# Editing a minibinder against a TfoX/Sxy family protein

A single tryptophan sits on a strand of the target, a TfoX/Sxy family protein from Tenuifilum, in a site that mixes aromatic and aliphatic side chains with several arginines and lysines. A 74-residue minibinder was edited against this site, each step starting from the best design so far, the current lead. All structures and outcomes here were computed, with no measured affinities behind them.

Target sequence: MNPFDALKERLLQIDGVEESTIMRKPCLRFNGDFLAMYLEKNNAIVIKTKPQLVKKYIDQGIASPFNITGRNFKEWIQLDQEFHNLAYDIITESIQM

Starting binder: NVDLDGLSPKELLALFMRAARGDKDARAQIAKNYGLDDPEDLRFFIRAVANRAAEDPENVYDIARGFLERFQNQ

A model of the two together, with the target as the first chain:
């Protein structure tokens, strides 16, 4: 089961959150901007948020940096399986900022 | 797709930075080279690469390739 399905159903109740695609794969946008996506091969939820929140969640040990070829992205976090249950709270905090 | 391998990393980064600022010719060149025909996919890609490669200019080719592969191979 895709952990993003239940999360998506909850998030779509928030004004401004919509289903969309990126690279022909399902994602969520907030007010037209990329918000979150499930990366099936990584079994991870990727969330774009403010650098301040990225630092916060990495420091708390609940998110890892989104890493491409050894390079961390400052506005991106990755939530691995054990932390998928925190995704709703993280994404809603991101929207508030 | 369009071959940009004649550009130095600095020149390719400059192309991404121009595209991020709205330069239509730069966006068209990137779209052709990376095979991105959806405007929102292109905007997503350009902004992510330009922003990250600005702090690691020598590796813009690897950053662009790796980012695109991560999202396309899902």
């Amino acid at each position: 089961m895709n952990p993003f399905d239940a999360l998506k159903e909850r998030l779509l109740q928030i004004d401004g959150v919509e289903e969309s695609t990126i690279m022909r794969k399902p994602c969520l946008r907030f007010n037209g901007d990329f918000l979150a996506m499930y990366l099936e091969k990584n079994n991870a939820i990727v969330i774009k948020t403010k650098p301040q929140l990225v630092k916060k969640y990495i420091d708390q040990g609940i998110a890892s940096p989104f890493n491409i070829t050894g390079r961390n992205f400052k506005e991106w976090i990755q939530l691995d399986q054990e932390f998928h249950n925190l995704a709703y709270d993280i994404i809603t905090e991101s929207i508030q900022m | 797709n369009v071959d940009l391998d004649g550009l130095s990393p600095k020149e390719l980064l400059a192309l991404f930075m121009r595209a991020a600022r709205g330069d239509k010719d730069a966006r068209a060149q990137i779209a052709k080279n990376y095979g991105l025909d959806d405007p929102e996919d292109l905007r997503f890609f350009i902004r992510a690469v330009a922003n990250r490669a600005a702090e690691d200019p020598e590796n813009v080719y690897d950053i662009a390739r790796g980012f695109l592969e991560r999202f396309q191979n899902q």

The starting binder relied mainly on two helices. From helix 3, Phe44 lay against target Ile22, Phe34 and Trp76. From helix 4, Phe67 and Phe71 both met target Phe66 and Trp76. The binder's Glu40, Glu55 and Asp56 formed salt bridges with target Arg29, Lys74 and Arg71, respectively.

## Step 1: E55I/D56E

With E55I/D56E, predicted binding was weaker. These binder loop positions had paired with target Lys74 and Arg71, but neither replacement held a lasting contact, and the binder docked differently. Isoleucine cannot form a salt bridge and glutamate carries its charge farther out than aspartate, so either edit could have unsettled the loop.

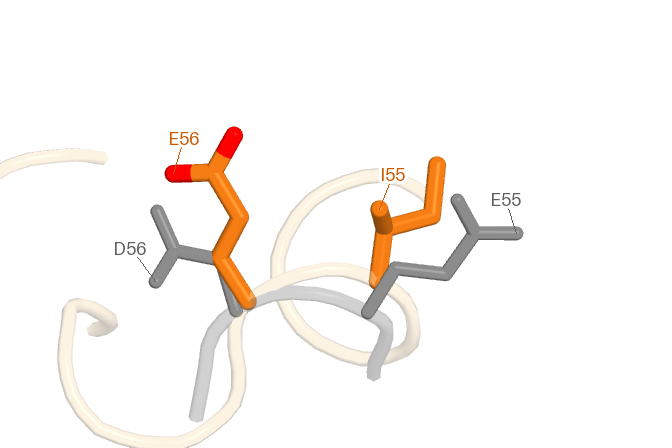
E55I/D56E, with the old binder laid onto the new pose, old side chains gray and new ones orange; target residues, blue in other close-ups, are too distant to appear. Only one of the repeated predictions is pictured each time, with dashes for its possible hydrogen bonds; the text counts only contacts that most of the models share.

## Step 2: L36Y/D56E/R70A

L36Y/D56E/R70A had a strongly negative predicted effect. The binder could not be placed reliably, leaving only the old contacts as clues. Its Leu36 had touched target Met23, and its Arg70 had lain across target Leu39, Phe66 and Ile68 while hydrogen bonding to the Asn67 backbone. Alanine was probably too short to substitute.

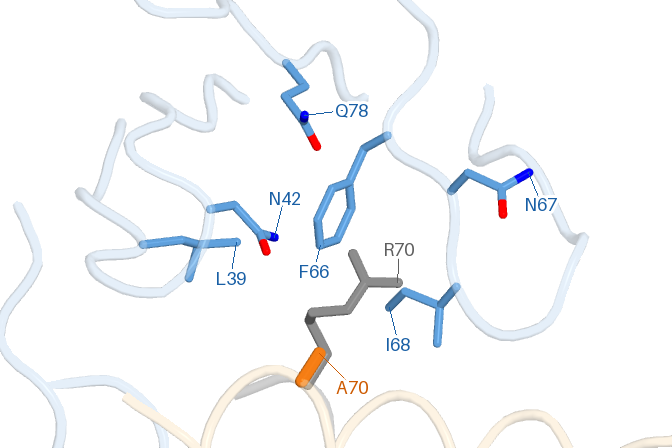
R70A beside target Leu39, Phe66, Asn67 and Ile68.

## Step 3: E40F/D56W

The modelled interface deteriorated with E40F/D56W. The salt bridges to target Arg29 and Arg71 disappeared, neither new ring found a stable partner, and the binding orientation changed. Aromatic rings can stack against arginine, but here they apparently could not replace the charge pairs.

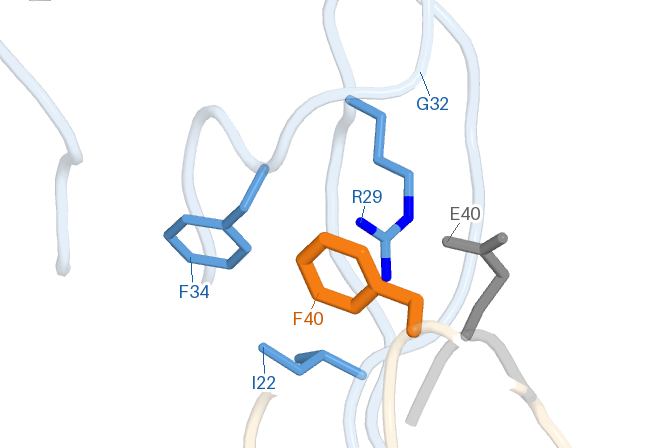
E40F near target Ile22, Arg29, Gly32 and Phe34.

## Step 4: A48V/R52E/R65K

The A48V/R52E/R65K variant was predicted to bind more tightly and became the current lead. On binder helix 3, Val48 rested against target Phe73, which alanine had only grazed. Glu52 kept its predecessor's packing against target Arg71 and Phe73, adding a salt bridge to Arg71 and a hydrogen bond to the Lys74 backbone. Binder Lys65 made no lasting contact. Reversing the charge beside a target arginine plausibly helped, although no edit was tested alone.

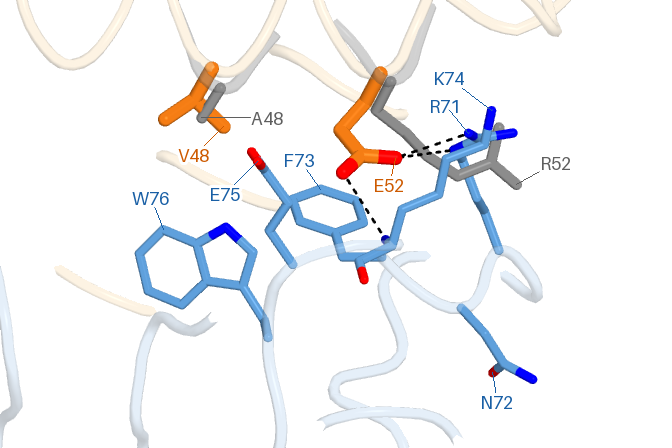
R52E and A48V with the target stretch from Arg71 to Trp76.

## Step 5: F44Y/R70Y/Q72L

Predicted binding was much weaker after F44Y/R70Y/Q72L, and no dependable complex emerged. Binder Tyr44 may have pushed a hydroxyl into the nonpolar patch around target Trp76, while Tyr70 replaced a flexible chain with a rigid ring. Binder Gln72 had only brushed the target.

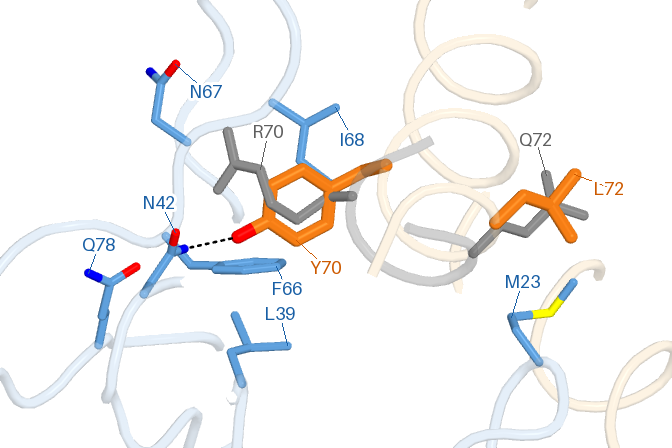
R70Y and Q72L with target Met23, Leu39, Phe66 and Ile68.

## Step 6: F44I/E52Y

For F44I/E52Y, the predicted effect was negative. The binder adopted another pose, in which Ile44 touched target Arg71 instead of Ile22, Phe34 and Trp76. Binder Tyr52 retained none of glutamate's contacts. Losing a flat ring and an acid together probably removed two features that positioned helix 3.

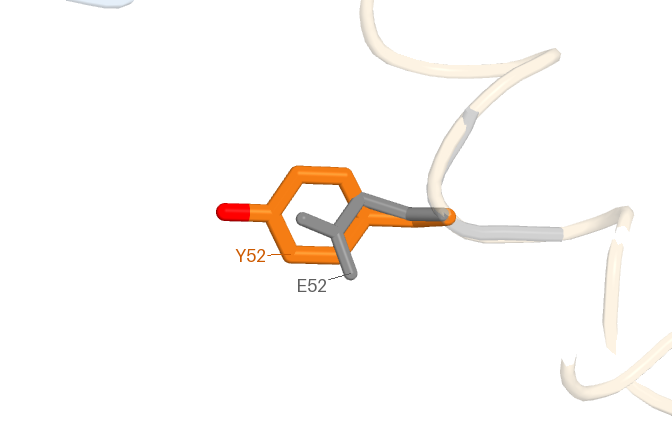
E52Y, with the old binder laid onto the new pose and no target residue near enough to draw.

## Step 7: E40W/L68Y/R70L

E40W/L68Y/R70L left predicted binding about the same and was not kept. Binder Trp40 traded a salt bridge for packing against target Ile22, Arg29 and Phe34, plus a hydrogen bond to the Gly32 backbone. Binder Leu70 still covered target Leu39 and Phe66, but Tyr68 scarcely reached target Met23, and the binder's Phe71 lost aromatic partners. Gains and losses may have cancelled.

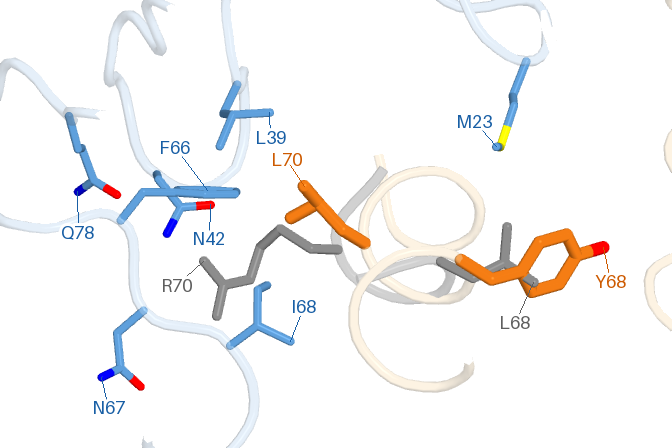
R70L and L68Y with target Met23, Leu39, Phe66 and Asn67.

## Step 8: F44T/R70K

F44T/R70K made the modelled interface deteriorate sharply. Binder Thr44, small and polar, left the hydrophobic patch and hydrogen bonded to target Arg29 as the pose shifted. Binder Lys70 preserved the charge but lost target Leu39 and the Asn67 backbone bond. Both helices therefore seemed to lose part of their grip.

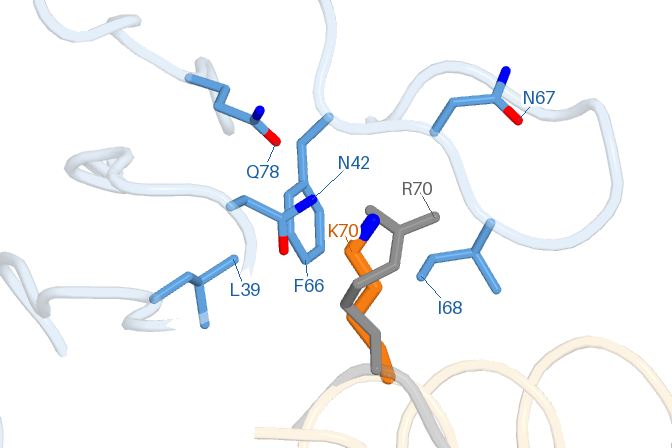
R70K near target Leu39, Phe66, Asn67 and Ile68.

## Step 9: E11R/F44K/E52Y

The E11R/F44K/E52Y variant was predicted to bind far more weakly, with no trustworthy placement. Binder Glu11, on helix 1, had made no regular target contact. Likelier causes were the charge that Lys44 brought to a nonpolar patch and the loss of binder Glu52's pairing with target Arg71.

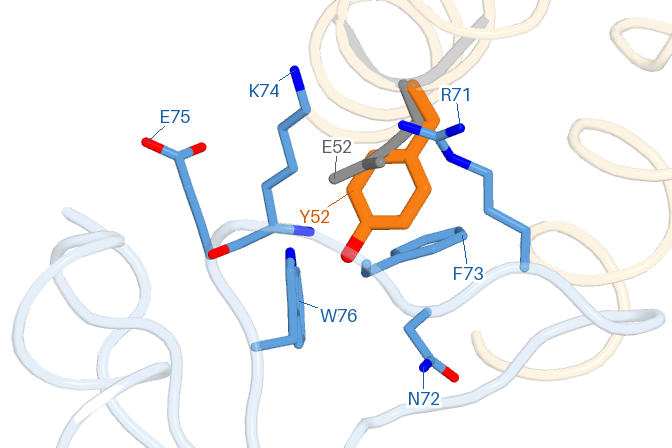
E52Y laid onto the earlier design's pose, beside target Arg71 through Trp76.

## Step 10: E55W/R70I/Q74L

A large negative predicted effect followed E55W/R70I/Q74L. Binder Trp55 still touched target Lys74, but without a salt bridge, and binder Ile70 lost target Leu39 and Asn67. At the binder's C-terminus, Leu74 packed against target Lys25, Met37 and Leu39 but lacked glutamine's hydrogen bonds to Glu40, Lys41 and Asn42. Nonpolar contact apparently did not repay these polar losses.

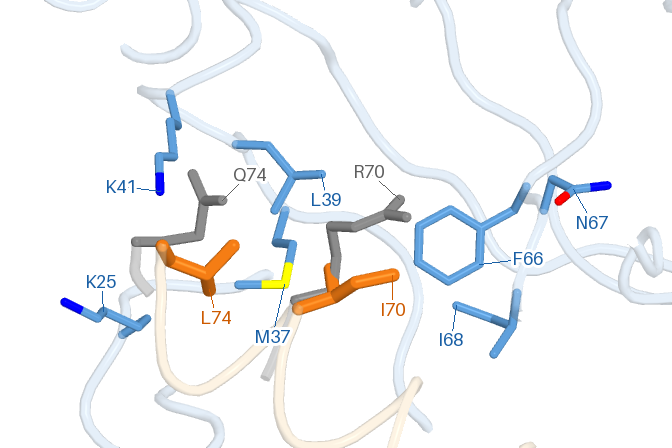
Q74L and R70I among target Lys25, Met37, Leu39, Phe66 and Ile68.

## Step 11: F44V/V48I

F44V/V48I weakened predicted binding greatly and left the binder's position uncertain. Valine was probably too small to span target Ile22, Phe34 and Trp76 as phenylalanine had. Binder Ile48 might also have crowded target Phe73, though the two effects could not be separated.

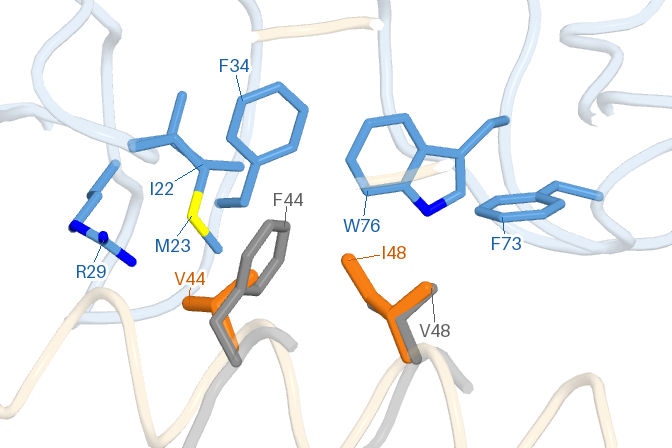
F44V and V48I with target Ile22, Phe34, Phe73 and Trp76.

## Step 12: D37W/D41L

With D37W/D41L, predicted binding was far weaker, and no convincing arrangement was found. In the current lead, binder Asp37 paired with target Arg24, while Asp41 on helix 3 hydrogen bonded to the target's Met23 backbone. Neither hydrophobic replacement offered a carboxylate, which may explain the result.

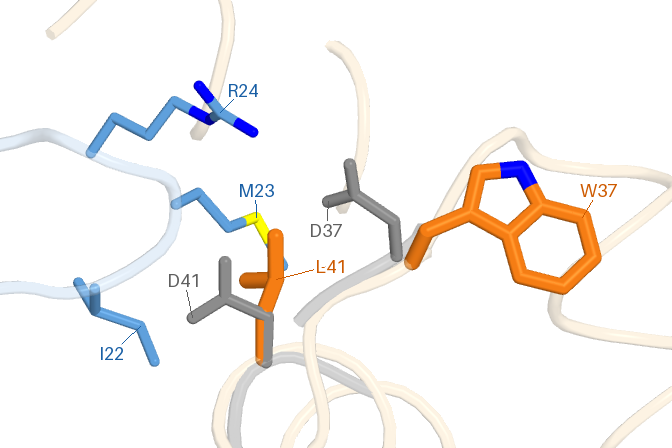
D41L and D37W laid onto the earlier design's pose, by target Ile22, Met23 and Arg24.

## Step 13: E52Q/D62Y/Q74D

The modelled interface deteriorated markedly under E52Q/D62Y/Q74D. The binder's neutral Gln52 lost the salt bridge to target Arg71, and its Tyr62 only skimmed target Thr69, where aspartate had packed. Binder Asp74 kept the backbone hydrogen bonds but lost target Lys25 and Asn42. It also sat against target Glu40, possibly an unfavorable meeting of acids.

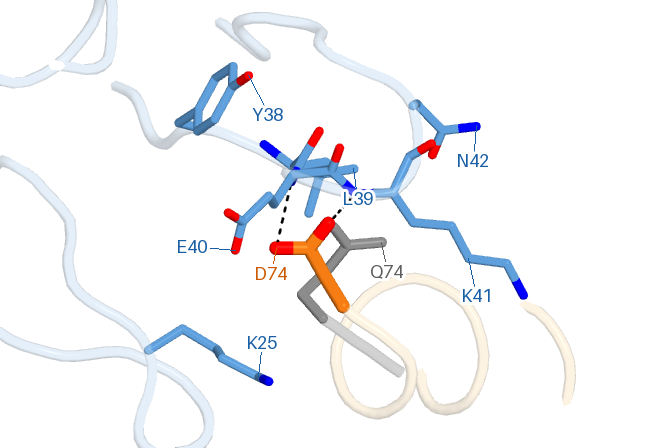
Q74D beside target Lys25, Leu39, Glu40, Lys41 and Asn42.

## Step 14: A14S/F71L

A14S/F71L had a positive predicted effect, and both edits were carried forward. Binder position 14 had no lasting target contact before or after. On helix 4, Leu71 retained target Met23 and Met37 while giving up Ile22, Phe34, Phe66 and Trp76. Leucine may have fitted the methionines more comfortably, but the contacts alone did not explain the gain.

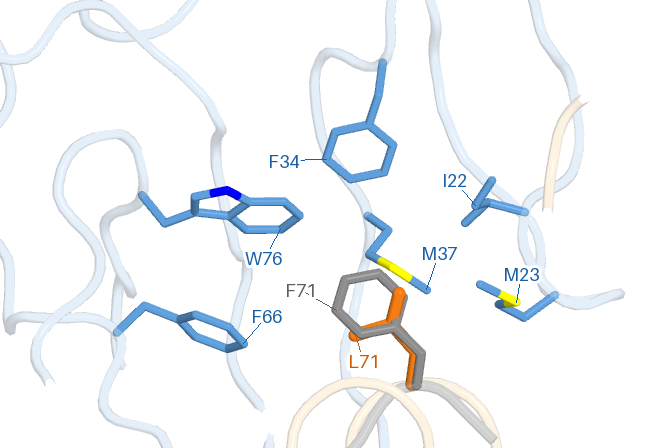
F71L among target Met23, Phe34, Met37, Phe66 and Trp76.

## Step 15: N51Q/Q74F

The N51Q/Q74F variant was predicted to bind much more weakly. Binder Gln51 kept a hydrogen bond to target Glu75 but lost the one to Lys74. The binder's Phe74 lay against target Met37, Leu39 and Phe66, abandoning the hydrogen bonds to Glu40, Lys41 and Asn42. As in step 10, a hydrophobic terminus seemed a poor exchange.

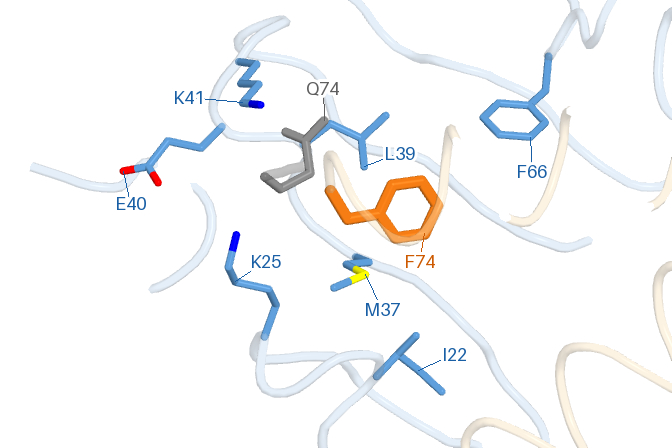
Q74F with target Lys25, Met37, Leu39 and Phe66.

## Step 16: D56G/I63V

Predicted binding was essentially unchanged by D56G/I63V, so the current lead stayed. Binder Gly56 gave up the salt bridge to target Arg71, while Val63 on helix 4 touched target Arg71 and Phe73 just as isoleucine had. That bridge appeared dispensable here, unless valine offset its loss.

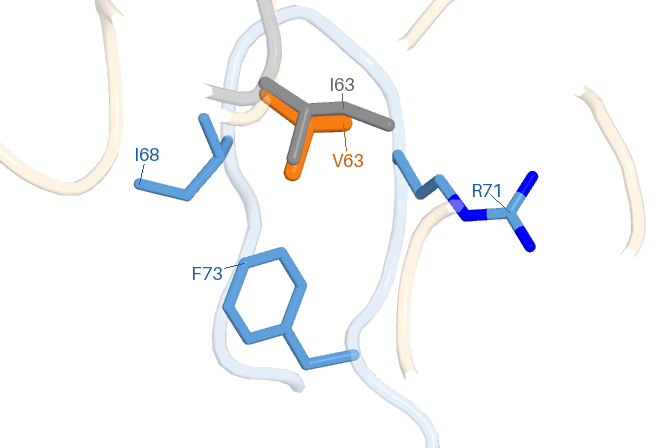
I63V near target Ile68, Arg71 and Phe73.

## Step 17: N59D/I63V

The modelled interface improved with N59D/I63V, which became the current lead. In the binder's loop, Asn59 had hardly reached target Arg71, whereas Asp59 formed a salt bridge with it. Binder Asp56 switched to a backbone hydrogen bond with that arginine, and Val63 preserved its packing. Since I63V also appeared in the neutral step 16, the new acid was the likelier contributor, though it was never tested alone.

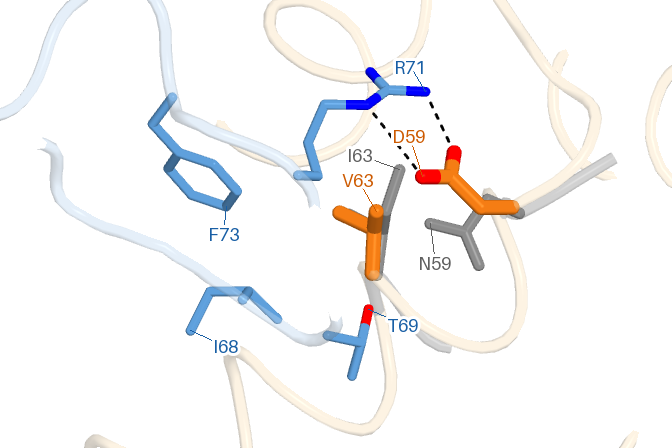
I63V and N59D with target Ile68, Thr69, Arg71 and Phe73.

## Step 18: N1S/D3S/A53L

For N1S/D3S/A53L, the predicted effect was strongly negative, and the binder had no reliable placement. Its Asn1 and Asp3 had made no lasting target contact, and its Ala53 had only grazed target Arg71. Leucine might have disturbed packing around helix 3, but the old contacts offered little explanation.

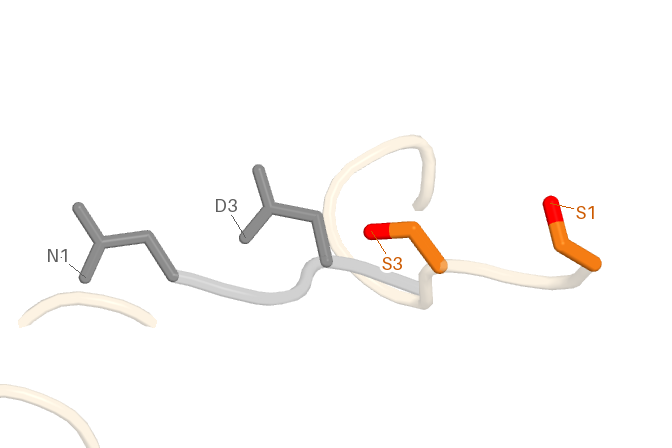
D3S and N1S laid onto the earlier design's pose, with no target residue close enough to show.

## Step 19: E52Q/Q74L

E52Q/Q74L gave much weaker predicted binding and no well-defined complex. Binder Glu52 had hydrogen bonded to the backbone of target Lys74 and Glu75, despite lying near the latter's negative charge. Any relief from neutralizing it was apparently outweighed, perhaps by poorer backbone bonding or by losing the hydrogen bonds of binder Gln74.

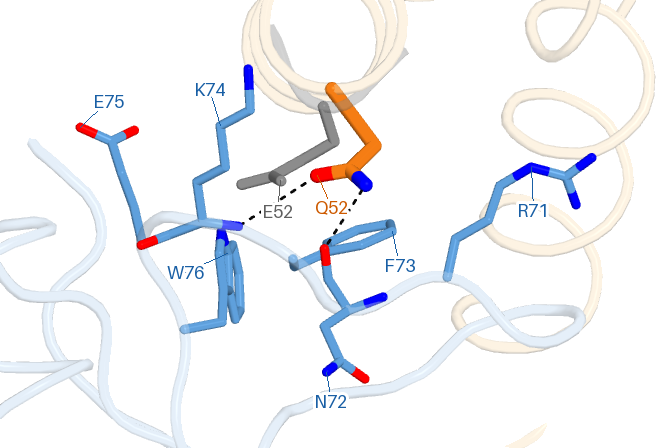
E52Q beside target Arg71, Phe73, Lys74 and Glu75.

## The resulting design and what the target favors

The best design came from step 17 and carried A14S/A48V/R52E/N59D/I63V/R65K/F71L. It was predicted to bind far more tightly than the start, with a confidently modelled interface.

Final binder: NVDLDGLSPKELLSLFMRAARGDKDARAQIAKNYGLDDPEDLRFFIRVVANEAAEDPEDVYDVAKGFLERLQNQ

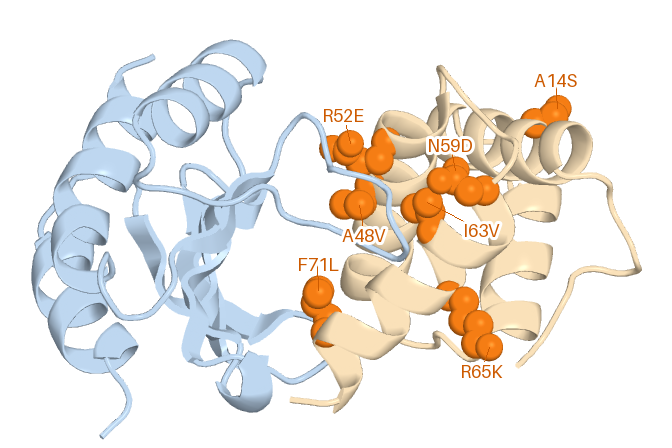
The whole final complex, with the target pale blue, the binder pale orange and side chains that differ from the start as orange spheres.

The predictions favored a hydrophobic center, with binder Phe44 against target Ile22, Phe34 and Trp76, and the unedited binder Phe67 against target Phe66, Phe73 and Trp76. Modest aliphatic side chains suited the neighboring positions: binder Val48 and Val63 at target Phe73, and binder Leu71 at target Met23 and Met37.

Around that center, they favored acids at binder positions 52 and 59 facing the target's Arg71 loop, and glutamine at binder position 74 to hydrogen bond with target Glu40, Lys41 and Asn42. Binder Arg70 supplied both packing and a backbone hydrogen bond, and only leucine replaced it in a variant without a predicted loss.

The predictions disfavored every variant that replaced binder Phe44, Glu52 or Gln74, and most that exchanged an interface acid for a bulky hydrophobic residue. Because edits always came in groups, these preferences remain inferences from recurring patterns.